Substitutions in a nanobody designed against the toxin RelE

The target is the addiction module toxin RelE from Rhodospirillales, possibly a single domain of it: MQVVATRRYDRQARKLLTAEERARAELEIAAAPEAWPVIPGTGGARKARAGRGGRGKSGGARIIYFAMTARGLLILLYAYAKGKKENLSDAEKKELREIVKAIQAQG

The starting binder is this nanobody, numbered sequentially along its chain: EVQLVESGGGLVQAGESLRLSCAASGSTSGIDLRGWYRQPPGKQREGVAAISSGGSTYYAESVKGRFAISKANAKNTVYLQMNSLRPEDTAVYYCKVFRRFKFYWGQGTQVTVSS

Structure prediction before any mutation:
Amino acid sequence: MQVVATRRYDRQARKLLTAEERARAELEIAAAPEAWPVIPGTGGARKARAGRGGRGKSGGARIIYFAMTARGLLILLYAYAKGKKENLSDAEKKELREIVKAIQAQG
Amino acid sequence: EVQLVESGGGLVQAGESLRLSCAASGSTSGIDLRGWYRQPPGKQREGVAAISSGGSTYYAESVKGRFAISKANAKNTVYLQMNSLRPEDTAVYYCKVFRRFKFYWGQGTQVTVSS
């Protein structure tokens, strides 16, 4: 799996996770990219959970990604804290659907 | 639109080094990721190395410890330092960028490693 970290994901993950926590989360997603459920209405984007082991104070993080397993690509789109956002809005889901379409259109 | 020009490929012996360069021009603001892909003879294109806008690097397991990706302060240029080259590294190497959810790639540069 080749990881593609978007600028938005890169900025968000840097604020939420240590370098070690980020690397662990990205490795886990890459090892089993279809293990987390598809977000309905997005055309295939998924939401993974990332823990902050050993910290105990903050809730987990959420990583929104799109995997093209036939192409060996893992595209990391968003990262946010569980407490800040429970669910994506309908507008955010529509934005993700358009992003997923654009990426798939190129293969 | 983004235009990419690779350079630095060639024929070398196993154990030697090469440095690939990729210059980007055109609409280069907002590039998320720069990277290198390769296509070995008769095989599918595969990822080699990538660097995010924030400097995070990613490597294929087959090249970790041997290849190093970097980008220049002058902007719009990414490098791939390839050390300890092996015959299985023989491929056409493509520079690739991801910008505004679209991939752009160059024409490729041939790297041939003889045993």

All structures and binding outcomes here are computed predictions, with no measurements behind them.

What happens with Gly30Asn, in the nanobody's CDR1? The variant ranks better than the starting design and becomes the template, the best design so far, on which further substitutions are made. Glycine and asparagine both only graze the target's Arg7, while elsewhere the binder's Phe98 gains contact with the target's Ile75. The contacts at position 30 itself do not explain the gain.

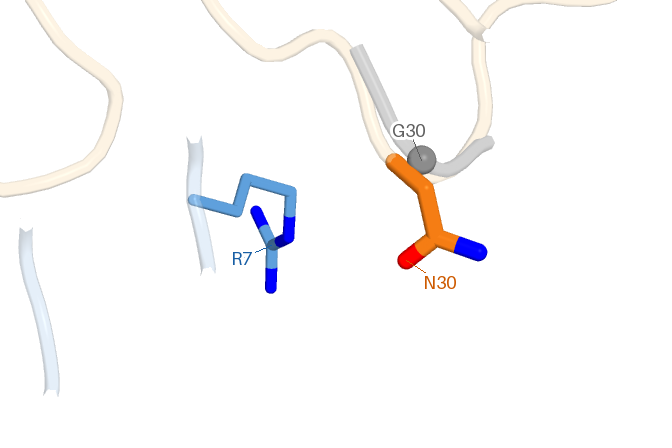
Gly30Asn beside the target's Arg7, with the old residue in gray, the new one in orange and the target in blue. Throughout, dashed lines are the polar contacts of just the one model drawn; some don't hold up in repeat predictions, and the text doesn't count them.

How does Phe101Tyr, in CDR3, fare? It is predicted to bind more tightly, and the template takes it on. Either ring rests against Ile99 and Ile103 on a target helix. Tyrosine keeps that hydrophobic contact and adds a hydroxyl, which may suit a partly exposed site, although no new hydrogen bond appears to account for the improvement.

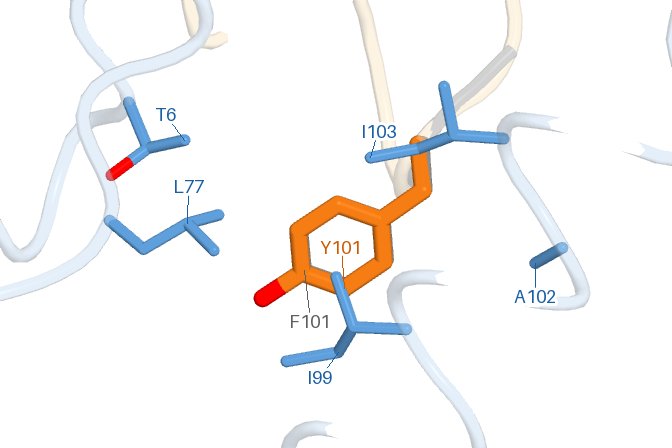
Phe101Tyr with the target's Thr6, Leu77, Ile99, Ala102 and Ile103.

What does Phe103Lys do, further along CDR3? It ranks far worse and is dropped. In the template, Phe103 lies against the target's Val4, Leu73 and Gln106, and its backbone hydrogen-bonds to Gln106. The lysine variant cannot be placed reliably on the target. A likely reason is that a flexible, charged side chain is a poor cover for the nonpolar strand residues Val4 and Leu73.

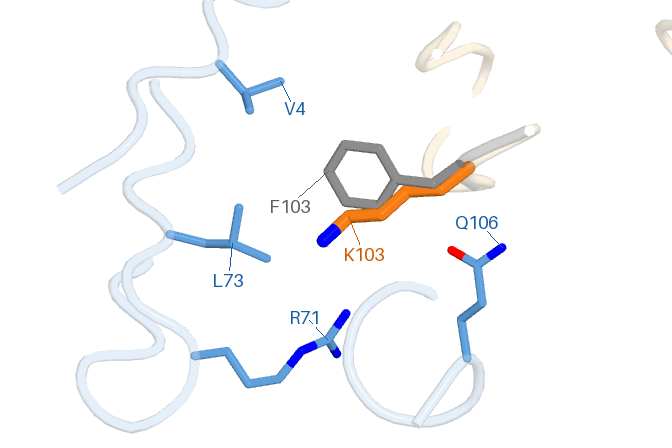
Phe103Lys laid onto the template's pose, with the target's Val4, Arg71, Leu73 and Gln106.

What is the effect of Ser56Tyr, in CDR2? This variant comes out ahead in the prediction and becomes the template. Serine hydrogen-bonds to Arg22 on a target helix, whereas tyrosine lies against that arginine, and the binder's Ser52 gains close contact with the target's Asp10. Aromatic rings pair well with arginine's long chain and flat, charged tip, so the broader surface plausibly outweighs the lost bond.

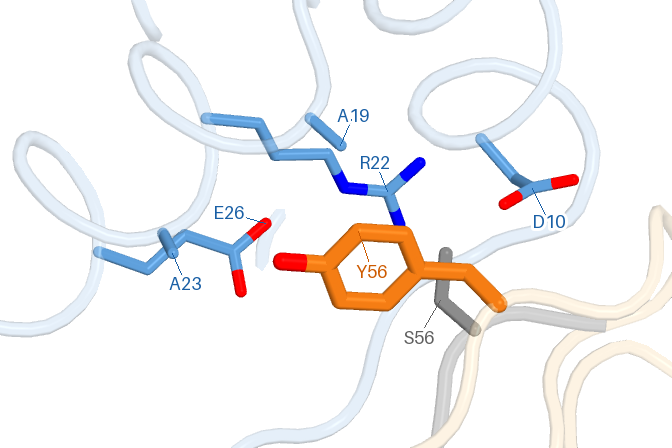
Ser56Tyr with the target's Asp10, Ala19, Arg22, Ala23 and Glu26.

And Ser52Pro, in the same loop? It is a far poorer predicted binder, so Ser52 stays. Serine touches and hydrogen-bonds to the target's Asp10, while proline merely brushes the target's Ala5. The binder's Ser53 and the backbone of Gly54 also lose their hydrogen bonds to Asp10, and its Tyr58 loses the bond to the target's Arg22. The binder's Tyr56 gains a hydrogen bond to the target's backbone at Ala19 and a contact with Ala23, evidently too little to compensate. Proline has no hydroxyl and restricts the backbone, so it probably disturbs the whole loop's hold on Asp10.

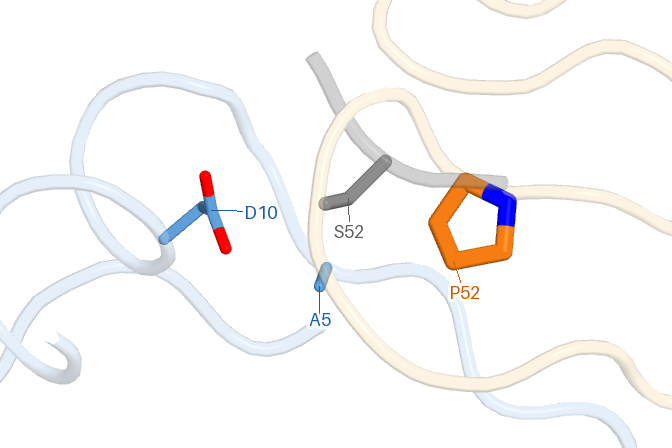
Ser52Pro with the target's Ala5 and Asp10.

Where does Leu33Ile, in CDR1, land? It ranks about level with the template, which keeps leucine. Both side chains sit against Val4 on a target strand. They match in size and hydrophobic character, and the contact seems indifferent to where the chain branches.

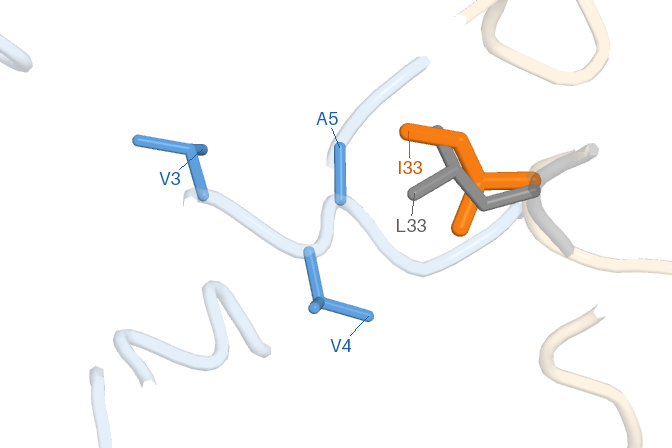
Leu33Ile with the target's Val3, Val4 and Ala5.

What comes of Ser53Phe, in CDR2? Predicted binding is essentially unchanged, and serine is retained. Phenylalanine preserves the contact with the target's Arg7 but gives up serine's hydrogen bond to the target's Asp10. Either that bond contributes little, or the ring against the arginine makes up for it.

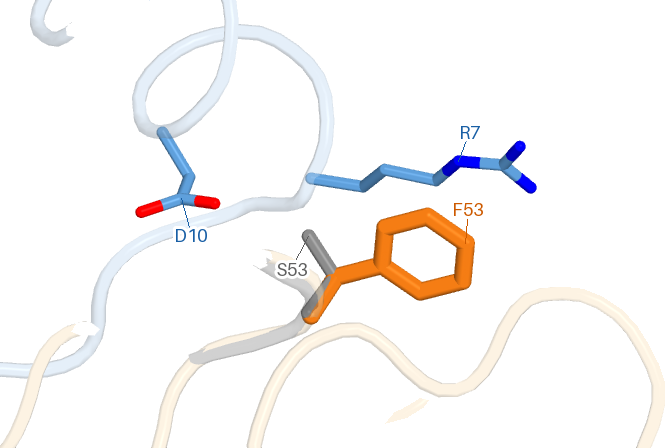
Ser53Phe with the target's Arg7 and Asp10.

How does Asp32Glu, in CDR1, compare with the template? It is predicted to bind far more weakly and is not kept. Asp32 nestles against the target's Thr6 and Arg7 and hydrogen-bonds to the backbone of Arg7, where a loop enters a helix. With glutamate, no dependable bound arrangement emerges. Since the charge is the same, the extra methylene probably carries the carboxylate past the spot where it can meet the backbone.

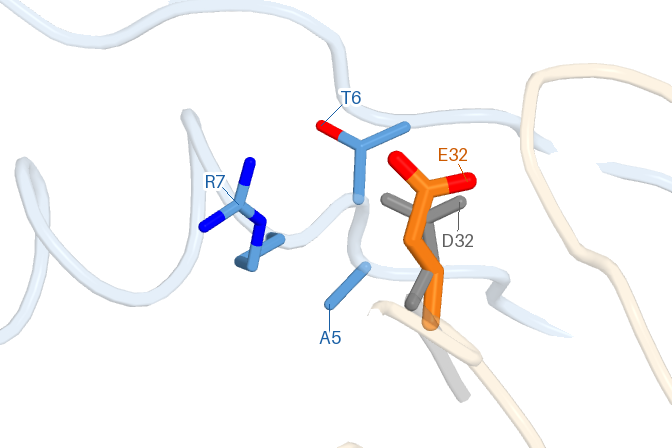
Asp32Glu with the target's Ala5, Thr6 and Arg7.

What about Asp32Phe? This substitution is predicted to impair binding severely, and the template stands. The modelled complex is too uncertain for its contacts to be read. A phenyl ring cannot reproduce aspartate's hydrogen bond to the target's Arg7 backbone, and it may be too bulky for the space beside Thr6.

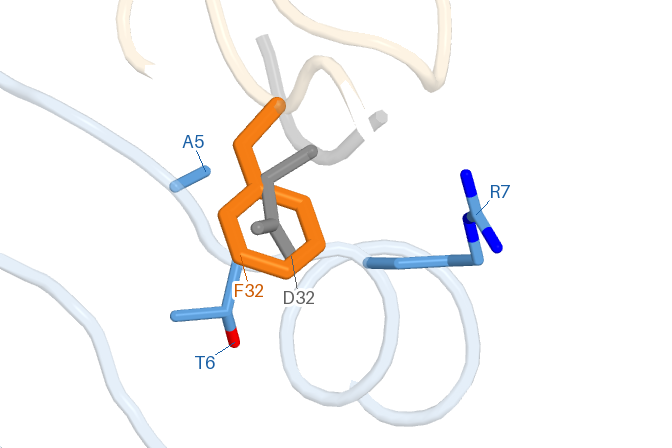
Asp32Phe with the target's Ala5, Thr6 and Arg7.

How does Asp32Arg turn out? It comes out far behind in the prediction and is set aside. Aspartate's close fit against the target's Thr6 and Arg7 gives way to a complex with no well-defined geometry. Arginine is long and donates hydrogen bonds where aspartate accepts them, a likely mismatch with the backbone here. A positive charge near Arg7 may add to the cost.

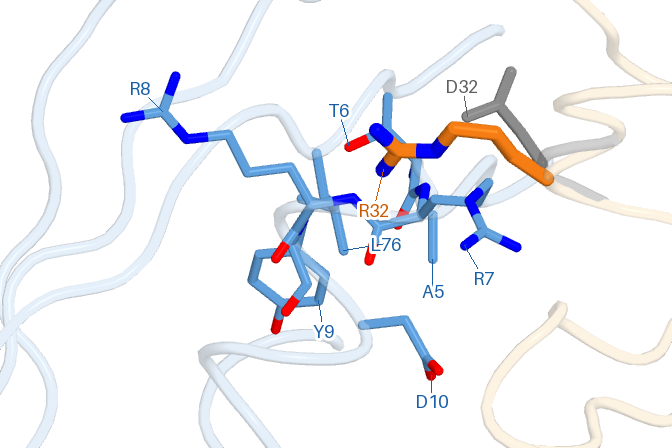
Asp32Arg laid onto the template's pose, with the target's Ala5 through Asp10 and Leu76.

What follows from Asn30Gly, which restores the starting residue in CDR1? The variant ranks about the same, and the template keeps Asn30. Once again, both residues make only glancing contact with the target's Arg7. Asparagine's earlier advantage does not show now that the binder carries Tyr56 and Tyr101, which suggests that it is not an essential part of the interface.

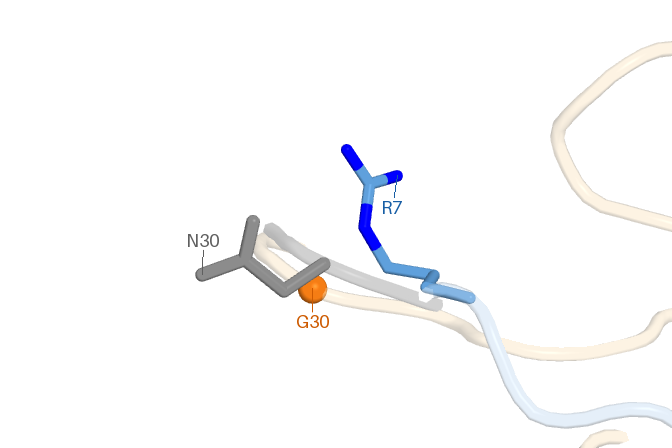
Asn30Gly beside the target's Arg7.

What does Tyr56Trp do in CDR2? It is neither a better nor a poorer predicted binder, so tyrosine remains. The larger ring keeps the contact with the target's Arg22 and spreads onto Ala19 and Ala23. Meanwhile the binder's Ser53 and Tyr58 lose their hydrogen bonds to the target's Asp10 and Arg22, respectively, and its Phe103 no longer packs against the target's Gln106. The gains and losses may cancel.

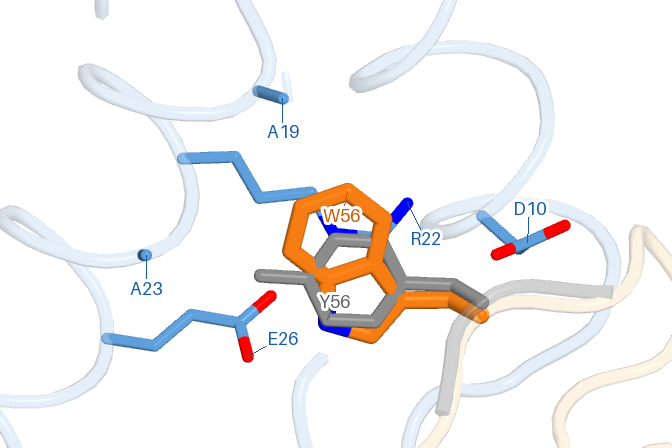
Tyr56Trp with the target's Asp10, Ala19, Arg22, Ala23 and Glu26.

What is the result of Asp32Lys, in CDR1? It ranks far worse, and Asp32 is retained. The prediction offers no trustworthy placement for this variant, and lysine's amine cannot accept the hydrogen bond that aspartate takes from the target's Arg7 backbone. With acidic, aromatic and basic replacements all far behind, the site appears to need aspartate's short reach and bonding geometry, for which negative charge alone is no substitute.

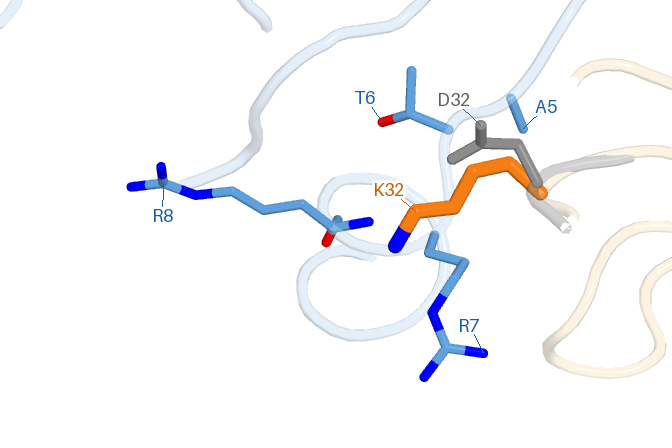
Asp32Lys laid onto the template's pose, with the target's Ala5, Thr6, Arg7 and Arg8.

How does Tyr56Phe fare in CDR2? It comes out roughly even in the prediction and is not adopted. Like tyrosine, phenylalanine lies against the target's Arg22, and it also reaches Ala19 and Ala23. The similar ranking of tyrosine, tryptophan and phenylalanine suggests that an aromatic surface is what counts here, with the hydroxyl dispensable.

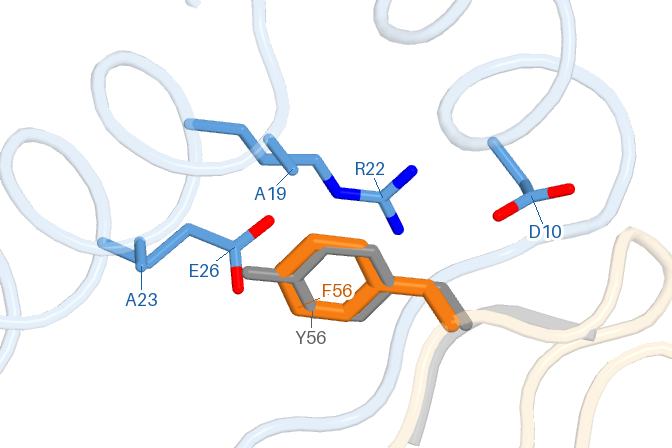
Tyr56Phe with the target's Asp10, Ala19, Arg22, Ala23 and Glu26.

What happens with Lys96Glu, a charge reversal in CDR3? Predicted binding holds about steady, and the template keeps lysine. Each residue hydrogen-bonds to the target's Gln2. Glutamine's neutral amide can both donate and accept hydrogen bonds, which may be why a partner of either charge serves.

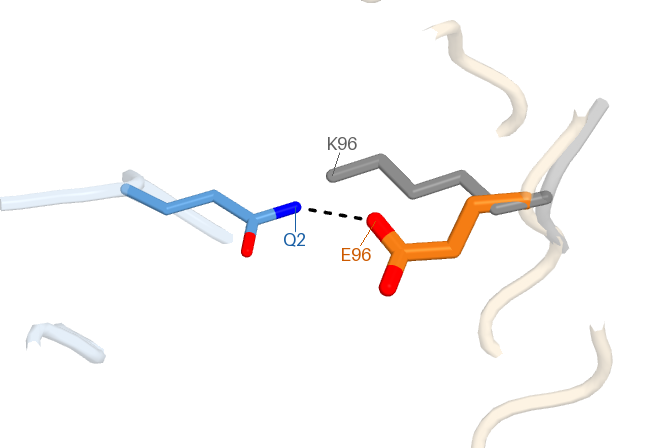
Lys96Glu beside the target's Gln2.

And Tyr101Val, also in CDR3? The variant is predicted to bind much more weakly, so Tyr101 stays. Tyrosine covers the target's Ile99 and Ile103, whereas the valine variant settles into no credible binding mode. Valine is hydrophobic but short, and it probably cannot span the helix surface that both phenylalanine and tyrosine reach.

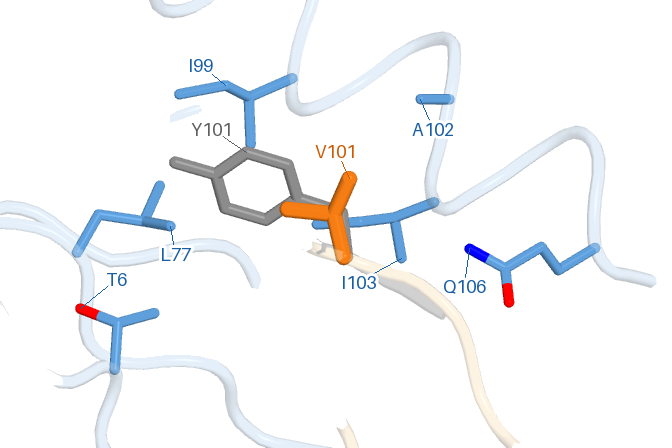
Tyr101Val with the target's Thr6, Leu77, Ile99, Ala102, Ile103 and Gln106.

Which design ranks best overall? It is the template carrying Gly30Asn, Ser56Tyr and Phe101Tyr, a far better predicted binder than the starting nanobody, with a confidently modelled interface.

Its sequence is: EVQLVESGGGLVQAGESLRLSCAASGSTSNIDLRGWYRQPPGKQREGVAAISSGGYTYYAESVKGRFAISKANAKNTVYLQMNSLRPEDTAVYYCKVFRRYKFYWGQGTQVTVSS

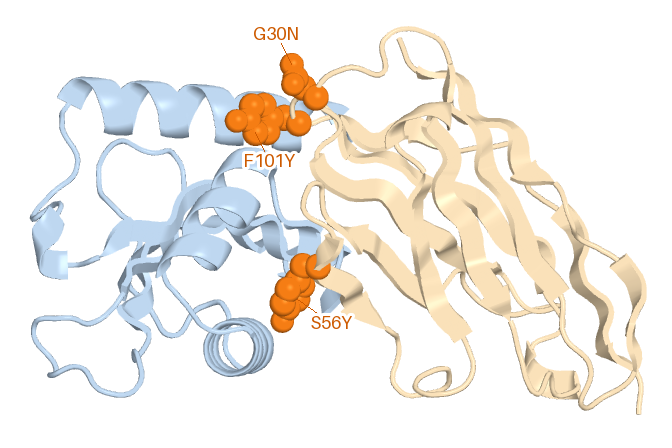
The whole final complex, with the target in pale blue, the binder in pale orange and the side chains that differ from the start as orange spheres.

What does this target want from a binder? The predictions favor small, precisely placed polar residues around the target's Thr6, Arg7 and Asp10. In the binder, that means aspartate at position 32 to meet the Arg7 backbone, and serine at 52 in a loop shaped to hydrogen-bond with Asp10. They also favor aromatic side chains on the surrounding surfaces: tyrosine, phenylalanine or tryptophan at 56 against the target's Arg22, tyrosine ahead of phenylalanine at 101 over its Ile99 and Ile103, and phenylalanine at 103 over its Val4 and Leu73.

The binder's Tyr37, Gly54, Tyr58, Phe98 and Lys102 also meet the target in the model, but no variant tests them. Positions 30, 33, 53 and 96 tolerate the alternatives tried. The predictions argue against a longer or bulkier residue at 32, even an acidic one, and against proline at 52, a short side chain such as valine at 101, or lysine in place of the ring at 103.